# A helical minibinder against a DUF3277 protein

A protein surface built from strands and loops poses a mixed chemical problem. Exposed backbone groups and small polar side chains need hydrogen-bond partners, while the hydrophobic side chains among them favor being covered. A helical binder must meet both demands with its side chains, because its own backbone is largely occupied holding the helices together.

Here the target was a DUF3277 domain-containing protein from Bacillales, possibly just one domain of it, and the binder was a 92-residue miniprotein. All structures and binding outcomes were computed, and none was checked by experiment.

Target sequence: MFHTYDASNVSVTINDVILTGFSEDMLEYEKDEDSWTTKVGSQGDVVRSKINNSLATLTVTLLATSPQVPMLEALAQSGEDAKVFVSVSGPVNETITADQAFVKKPATRTYNNEVADRVYELQLVNPTLTSSL

Starting binder: SDDDEIFREIEETLKRLAERGKKQLEEAVEEVEEESPREAREIYRDYARAIRNLLRNIRNFMRSFPTDEKEEADEVFSELLEEVEREEREVQ

Here is the predicted structure of the unmutated complex.
């Protein structure tokens, strides 16, 4: 029996609306800041302080034909808060939850012979990432 | 404990998402069914697959927790998965 991670094992909901029509680059999650900062005192002492900044960016890449593109565009224009839930199955099972998030800007449009994907960056406020084996 | 709190939050999310996901699927199919039966079937399959993936991911995550409440959550997941699979077969 083999366990293989692939993109179909990722699900995303925004305001409880499930996303479909993901592109190959699906999803990326990254904290905006380091978790710790370092300061050097006047006598050479090193102090490490925890940064309590709980901001992260979730990048969602959809095919331009995704039925959820209009919703994401509307959220980008309105600036209204949204709720995000992400779940991933793989060698490590994970969830990412945020009760407050917003779409930073509308997706870039490129008009050429190919249909460009729609990329949305969501600012997550106080997200919780949980991993379980 | 922290594990119990996380489990409860995910279980609450499951119940909310299951109800909303069924509504989302019904609305998507209803919107196009009379105009384009072929397009409606494709939309239904895409949503059903996404809902099935969501439920599977949540189930897998919750099974990783050391809690006695796993059996109750598994029953909810099983009922939802059967419902989605049943509806998917009817569209096919």
């Amino acid at each position: 029996m083999f366990h293989t991670y692939d993109a179909s094992n990722v699900s995303v909901t925004i305001n409880d609306v499930i996303l479909t029509g993901f592109s190959e680059d699906m999803l990326e999650y990254e904290k905006d800041e380091d978790s710790w900062t370092t300061k050097v005192g006047s006598q050479g002492d090193v102090v490490r302080s925890k940064i309590n900044n709980s901001l992260a960016t979730l990048t969602v890449t959809l095919l331009a034909t995704s039925p959820q593109v209009p919703m994401l565009e509307a959220l980008a224009q309105s600036g209204e808060d949204a709720k995000v839930f992400v779940s991933v199955s793989g060698p490590v099972n994970e969830t990412i939850t945020a009760d407050q998030a917003f779409v930073k800007k509308p997706a870039t449009r490129t008009y050429n012979n190919e249909v460009a994907d729609r990329v949305y960056e969501l600012q997550l406020v106080n997200p919780t990432l949980t991993s379980s084996l | 404990s922290d594990d119990d709190e996380i489990f409860r939050e995910i279980e609450e999310t499951l119940k909310r998402l299951a109800e909303r996901g069924k509504k989302q699927l019904e609305e998507a199919v209803e919107e196009v069914e009379e105009e384009s039966p072929r397009e409606a079937r494709e939309i239904y399959r895409d949503y059903a697959r996404a809902i099935r993936n969501l439920l599977r991911n949540i189930r897998n995550f919750m099974r990783s927790f050391p809690t006695d409440e796993k059996e109750e959550a598994d029953e909810v997941f099983s009922e939802l998965l059967e419902e989605v699979e049943r509806e998917e077969r009817e569209v096919q």

The binder's first helix lay against target Asp16, Val17, Ile18 and Phe85. Its second helix shared the last two and continued across a polar stretch around target Ser87, Ser89 and Asn93. Each mutant was made from, and compared with, the best design so far, called the reference. All changes were in the binder.

## Ile51Leu + Asn57Ala

Ile51 rested on target Ile18. Asn57 hydrogen-bonded to the backbone of target Asn9 and Ser87 and to Ser89, while contacting Val88. With both replaced, computed binding went down. Leu51 still met Ile18, but Ala57 touched only Phe85, and the binder shifted. Losing an amide that bridged several target segments is a plausible cause, although the changes were not separated.

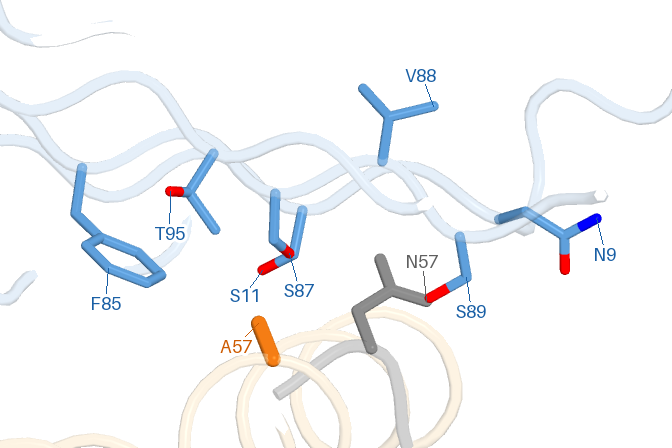
Asn57Ala near target Asn9, Phe85, Ser87 and Ser89, with the old side chain gray, the new one orange and target residues blue. These views use one predicted model apiece and draw its polar contacts as dashes; the description keeps to bonds found in a majority of the models.

## Thr13Ile

Binder Thr13, in the first helix, leaned on target Phe85. Replacing it left predicted affinity about the same, and the reference stayed. Ile13 met the same ring, so the extra hydrophobicity apparently added little.

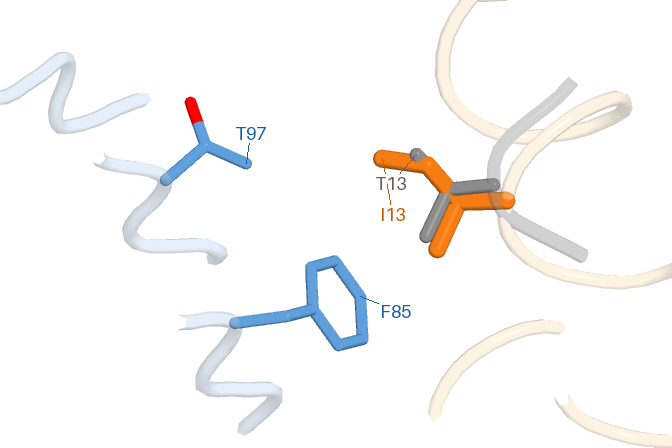
Thr13Ile beside target Phe85 and Thr97.

## Leu17His + Asn57Thr

Leu17 covered target Thr13, Asp16 and Phe85, while Asn57 held its hydrogen-bond network. Predicted affinity decreased, and the mutant could not be placed reliably on the target. Histidine brings polarity to a partly hydrophobic patch, and threonine lacks asparagine's reach, so either could have been responsible.

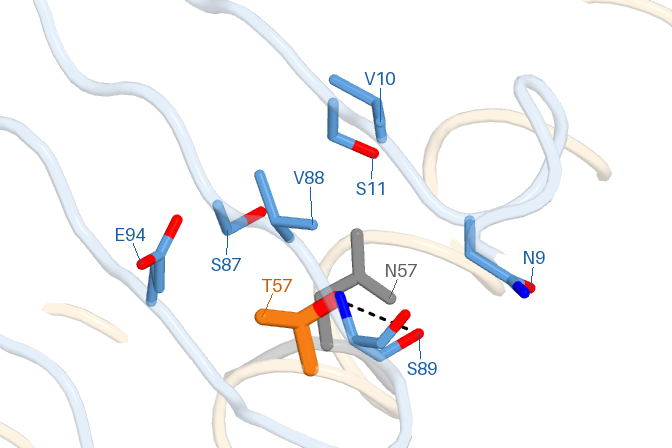
Asn57Thr among target Asn9, Ser87, Val88 and Ser89.

## Leu54Phe + Ile58Val

In the second helix, Leu54 lay on target Ser11, Ile18 and Phe85, and Ile58 also pressed against Phe85. Computed binding went down. Phe54 kept those partners and added target Thr13, but Val58 left Phe85 and merely grazed Ser87. Several first-helix contacts disappeared too. The larger ring may have crowded its neighbors, or the shorter valine may have left a gap.

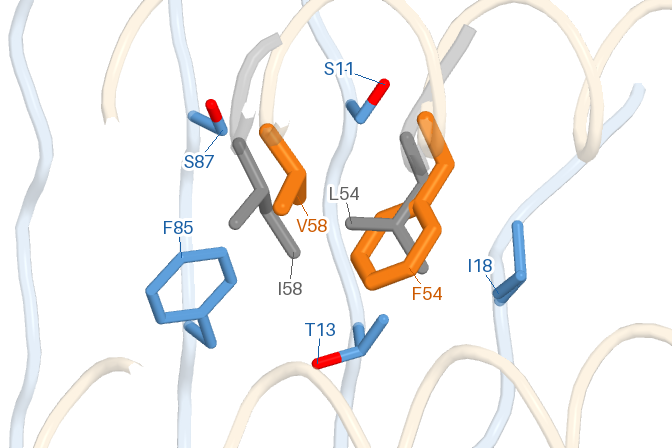
Leu54Phe + Ile58Val against target Ser11, Thr13, Ile18, Phe85 and Ser87.

## Ile6Leu + Gln24Met

Ile6 had no lasting target contact. Gln24 lay along target Val17 and Ile18 and hydrogen-bonded to the latter's backbone. The pair decreased predicted affinity, and no dependable bound arrangement emerged. Methionine cannot reproduce the amide's hydrogen bonding, which may have mattered, though an indirect effect of Leu6 remains possible.

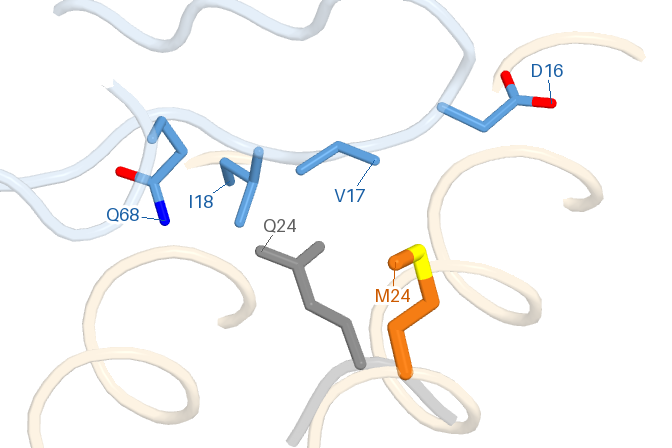
Gln24Met near target Asp16, Val17, Ile18 and Gln68.

## Ile6Gln + Ser64Ile

Ile6 was off the interface, whereas Ser64, late in the second helix, hydrogen-bonded to target Asn93 and the Leu133 backbone and touched Ser132. Computed binding held roughly steady, and neither change was kept. Gln6 found no partner, and Ile64 only brushed target Thr130 and Ser132. The serine's hydrogen bonds thus seemed dispensable.

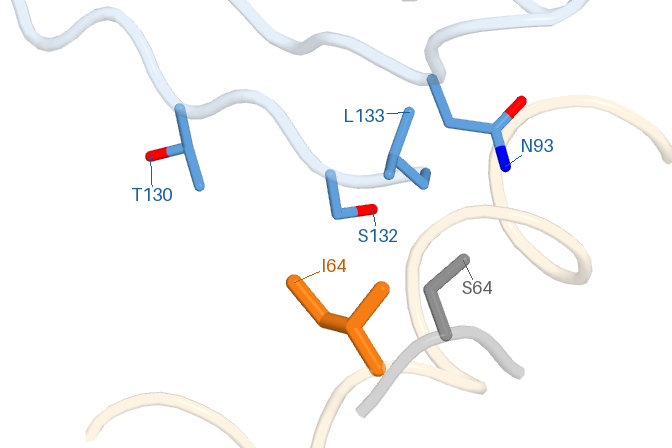
Ser64Ile near target Asn93, Thr130, Ser132 and Leu133.

## Asn53Gln + Ser64Gly

Asn53 hydrogen-bonded to the backbone of target Ser8, and Ser64 tied into Asn93 and the target's tail. Computed binding went up, making this mutant the reference. Gln53 settled against target Asn9, while Gly64 made only glancing contact. Binder Phe61 gained a contact with target Ser131 and a backbone hydrogen bond to Ser132. Glycine may have let the tail approach more closely, but the longer glutamine could equally have helped.

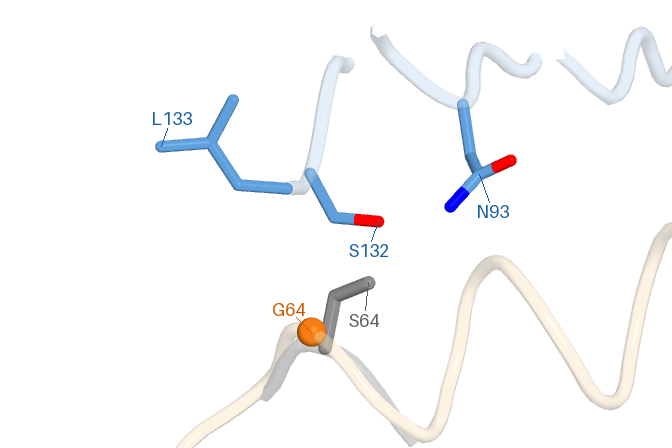
Ser64Gly beside target Asn93, Ser132 and Leu133.

## Gln24Val + Gly64Thr

Gln24 contacted target Val17 and Ile18, including the latter's backbone, while Gly64 skimmed Ser132 and Leu133. Predicted affinity decreased sharply. Thr64 touched both tail residues and hydrogen-bonded to Ser132, but Val24 lost the target, and binder Tyr47 left target Thr20 and Gln68. Valine was probably too short to replace glutamine. Both new residues are also branched at the beta carbon, which helices disfavor, so the blame cannot be assigned.

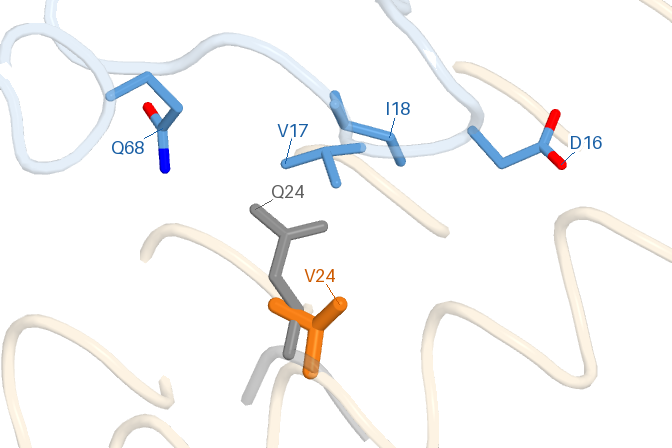
Gln24Val near target Asp16, Val17, Ile18 and Gln68.

## Arg16His + Arg56Lys

Arg16 formed a salt bridge with target Asp16 but also sat near positively charged Lys83. Arg56 by now scarcely reached target Ser89. Computed binding was essentially unchanged, so both arginines stayed. His16 hydrogen-bonded to Asp16, and Lys56 remained peripheral. Losing the salt bridge may have been offset by relieving the repulsion.

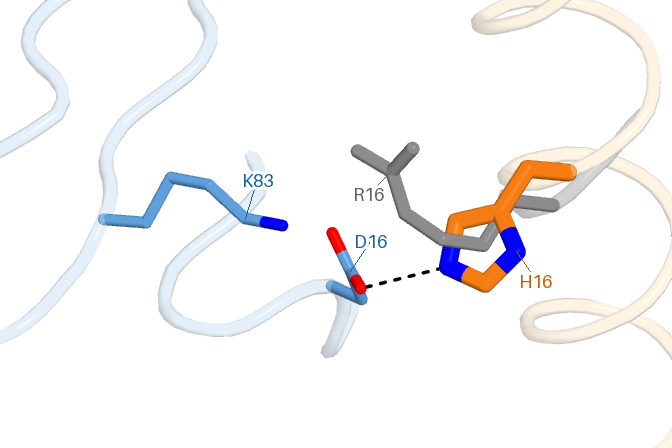
Arg16His with target Asp16 and Lys83.

## Phe61Leu

Phe61 spread across target Asn93 to Thr95 and Thr130 to Ser132. Predicted affinity barely moved, and phenylalanine was retained. Leu61 touched only Thr95, and some first-helix contacts rearranged. A smaller hydrophobic residue apparently sufficed, so the ring's broad footprint may have overstated its contribution.

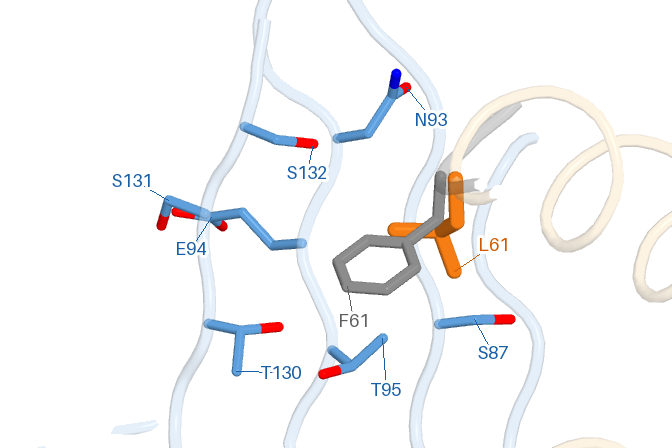
Phe61Leu among target Asn93, Glu94, Thr95 and Thr130 to Ser132.

## Leu17Ile

Leu17 sat on target Thr13, Asp16 and Phe85. This single change increased predicted affinity and was carried forward. Ile17 kept the first two partners and gave up Phe85. Its different branching may have fitted the patch better, but the contacts alone do not explain the gain.

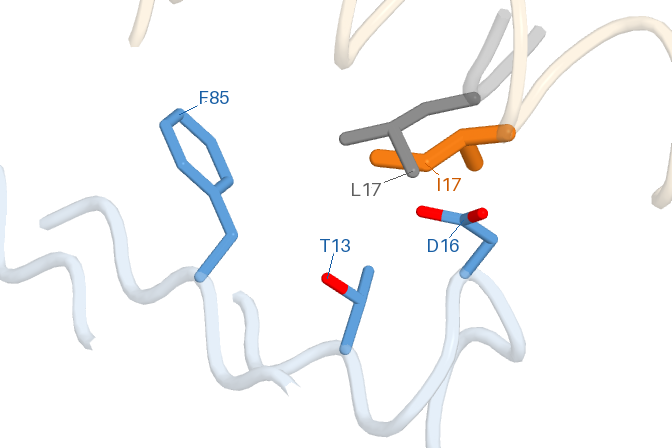
Leu17Ile against target Thr13, Asp16 and Phe85.

## Phe61Glu

Phe61 still lay between the target's Asn93 to Thr95 segment and its tail. With glutamate there, computed binding went down steeply. Glu61 touched only Thr95, and binder Asn60 lost its backbone hydrogen bond to target Asn93. Since leucine had tolerated the same small footprint, charge was the likelier problem: a carboxylate is costly to shield from water, and target Glu94 was nearby.

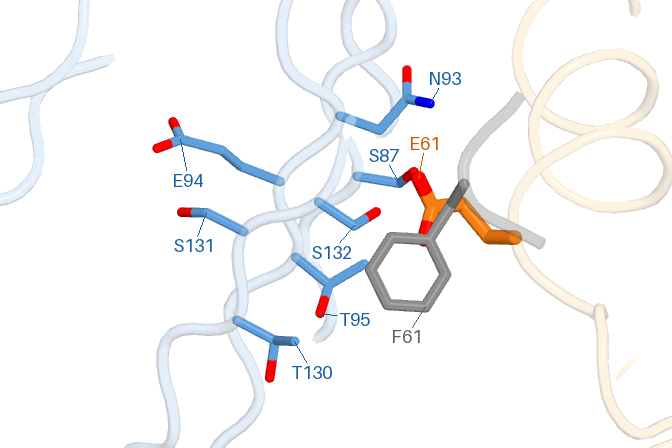
Phe61Glu among target Asn93, Glu94, Thr95 and Thr130 to Ser132.

## Lys22Phe + Ile51Ala

Lys22 had no steady target partner, and Ile51 now only grazed target Ile18. Predicted affinity increased, and both changes entered the reference. Phe22 stayed off the interface and Ala51 remained marginal, but other binder residues engaged. Ile17 reached target Ile18, Tyr47 hydrogen-bonded to its backbone, and Ile43 met target Pro67. Trimming position 51 may have let the helices settle, or Phe22 may have acted through the binder's fold.

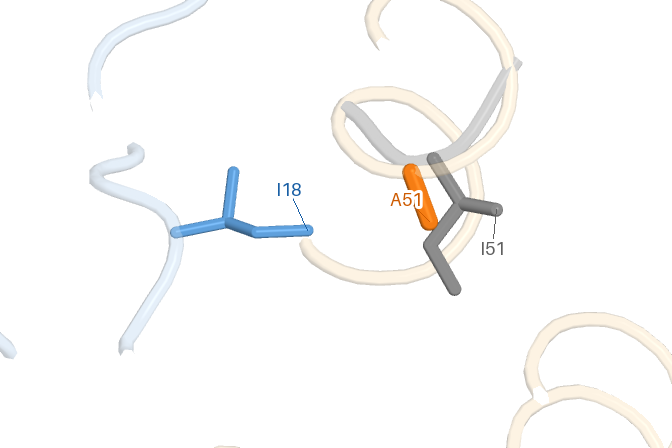
Ile51Ala beside target Ile18.

## Ile58Leu + Phe65Leu

Ile58 bore on target Phe85, and Phe65, in the loop after the second helix, rested on target Ser132. Computed binding went down markedly. Both leucines kept those partners, so the contacts offer little explanation. An altered fit on Phe85 or weaker support for the binder's loop were both possible.

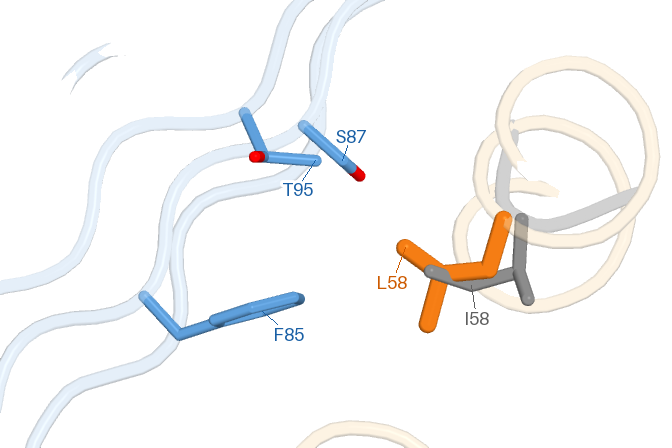
Ile58Leu near target Phe85, Ser87 and Thr95.

## Arg20Glu + Asn57Tyr

Arg20 formed a salt bridge with target Asp16, while Asn57 hydrogen-bonded to Asn9, Ser87 and Ser89. A large decrease in predicted affinity followed. Glu20 lost contact, as expected for an acid facing an acid. Tyr57 traded the network for a hydrogen bond to target Thr95, and binder Gln53, Leu54 and Asn60 each lost a contact. Charge reversal and excess bulk may both have contributed.

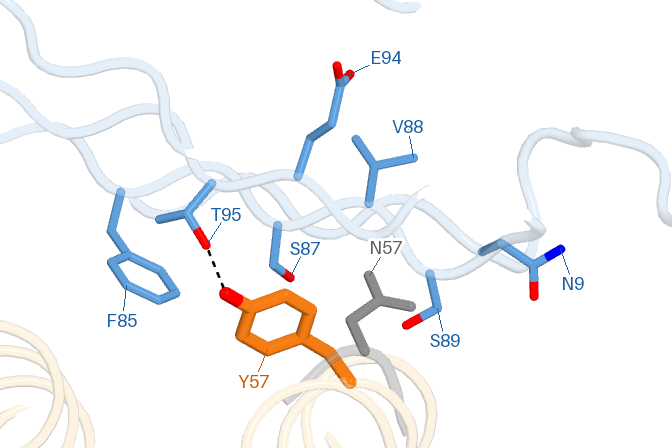
Asn57Tyr among target Asn9, Phe85, Ser87, Ser89 and Thr95.

## Thr13Ile + Glu39Arg

Binder Thr13 touched target Phe85, while Glu39, in the second helix, had no regular partner. Computed binding stayed level, and the reference stood. Ile13 again met Phe85 and Arg39 remained unengaged, suggesting that both positions were permissive.

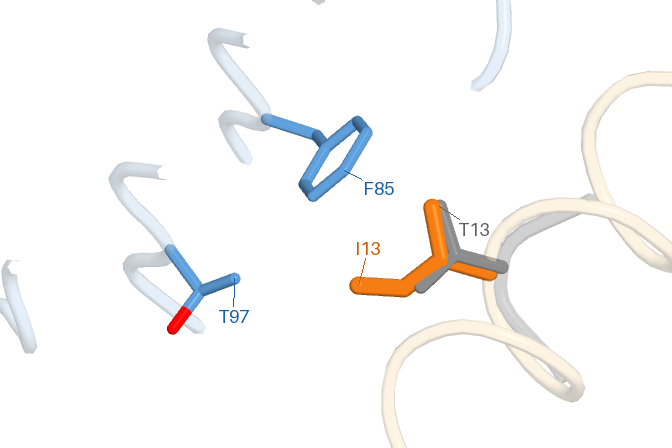
Thr13Ile with target Phe85 and Thr97.

## Glu39Arg + Ile58Leu

Glu39 lay clear of the target, and Ile58 sat against target Phe85. Predicted affinity showed no real change, so neither was adopted. Arg39 hydrogen-bonded to the backbone of target Thr65, and Leu58 stayed on Phe85. This tolerance points to Phe65Leu as the likelier cause of the earlier drop, unless Arg39 masked a cost here.

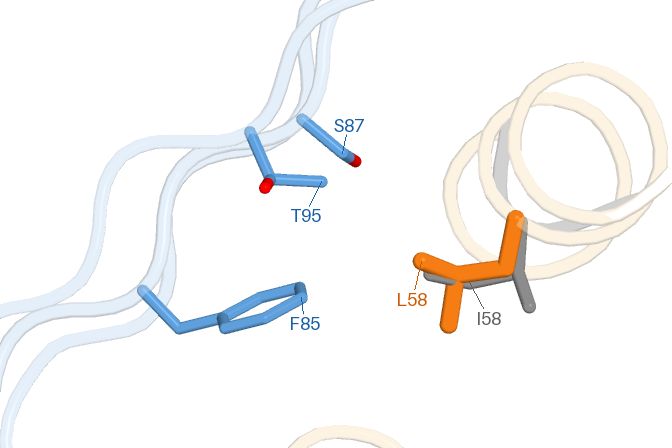
Ile58Leu beside target Phe85, Ser87 and Thr95.

## The resulting design

The best design carried Leu17Ile + Lys22Phe + Ile51Ala + Asn53Gln + Ser64Gly. Its computed binding was far better than the starting binder's, and its interface was predicted with confidence.

Final binder: SDDDEIFREIEETLKRIAERGFKQLEEAVEEVEEESPREAREIYRDYARAARQLLRNIRNFMRGFPTDEKEEADEVFSELLEEVEREEREVQ

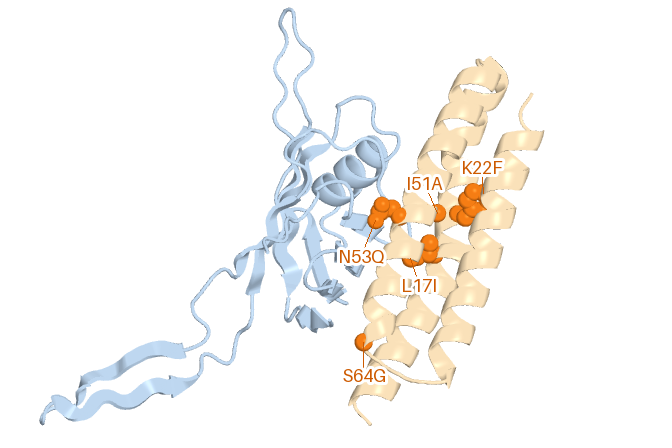
The final complex, with the target pale blue, the binder pale orange and side chains that differ from the start as orange spheres.

## What this target wants

The predictions favor aliphatic cover for the patch around target Ile18 and Phe85, supplied by binder Ile17, Leu54 and isoleucine or leucine at 58. Beside it, they favor amides that can reach the target's backbone. Every mutant replacing Asn57 or Gln24 had lower computed binding, though each carried a second change.

Target Asp16 appears to suit positive or hydrogen-bonding partners at binder positions 16 and 20. Position 61 favors a hydrophobic residue, phenylalanine or leucine, and Phe65 seems worth preserving. Small residues at 51 and 64 accompanied predicted gains, together with Phe22 and Gln53 respectively, so their individual value remains uncertain.

The clearest thing to avoid is a negative charge at 61. The paired changes also caution against an acid at 20, histidine at 17, and aromatic bulk at 54 or 57. Overall, the predictions favor side chains matched to the local shape and polarity over those that simply touch more of the target.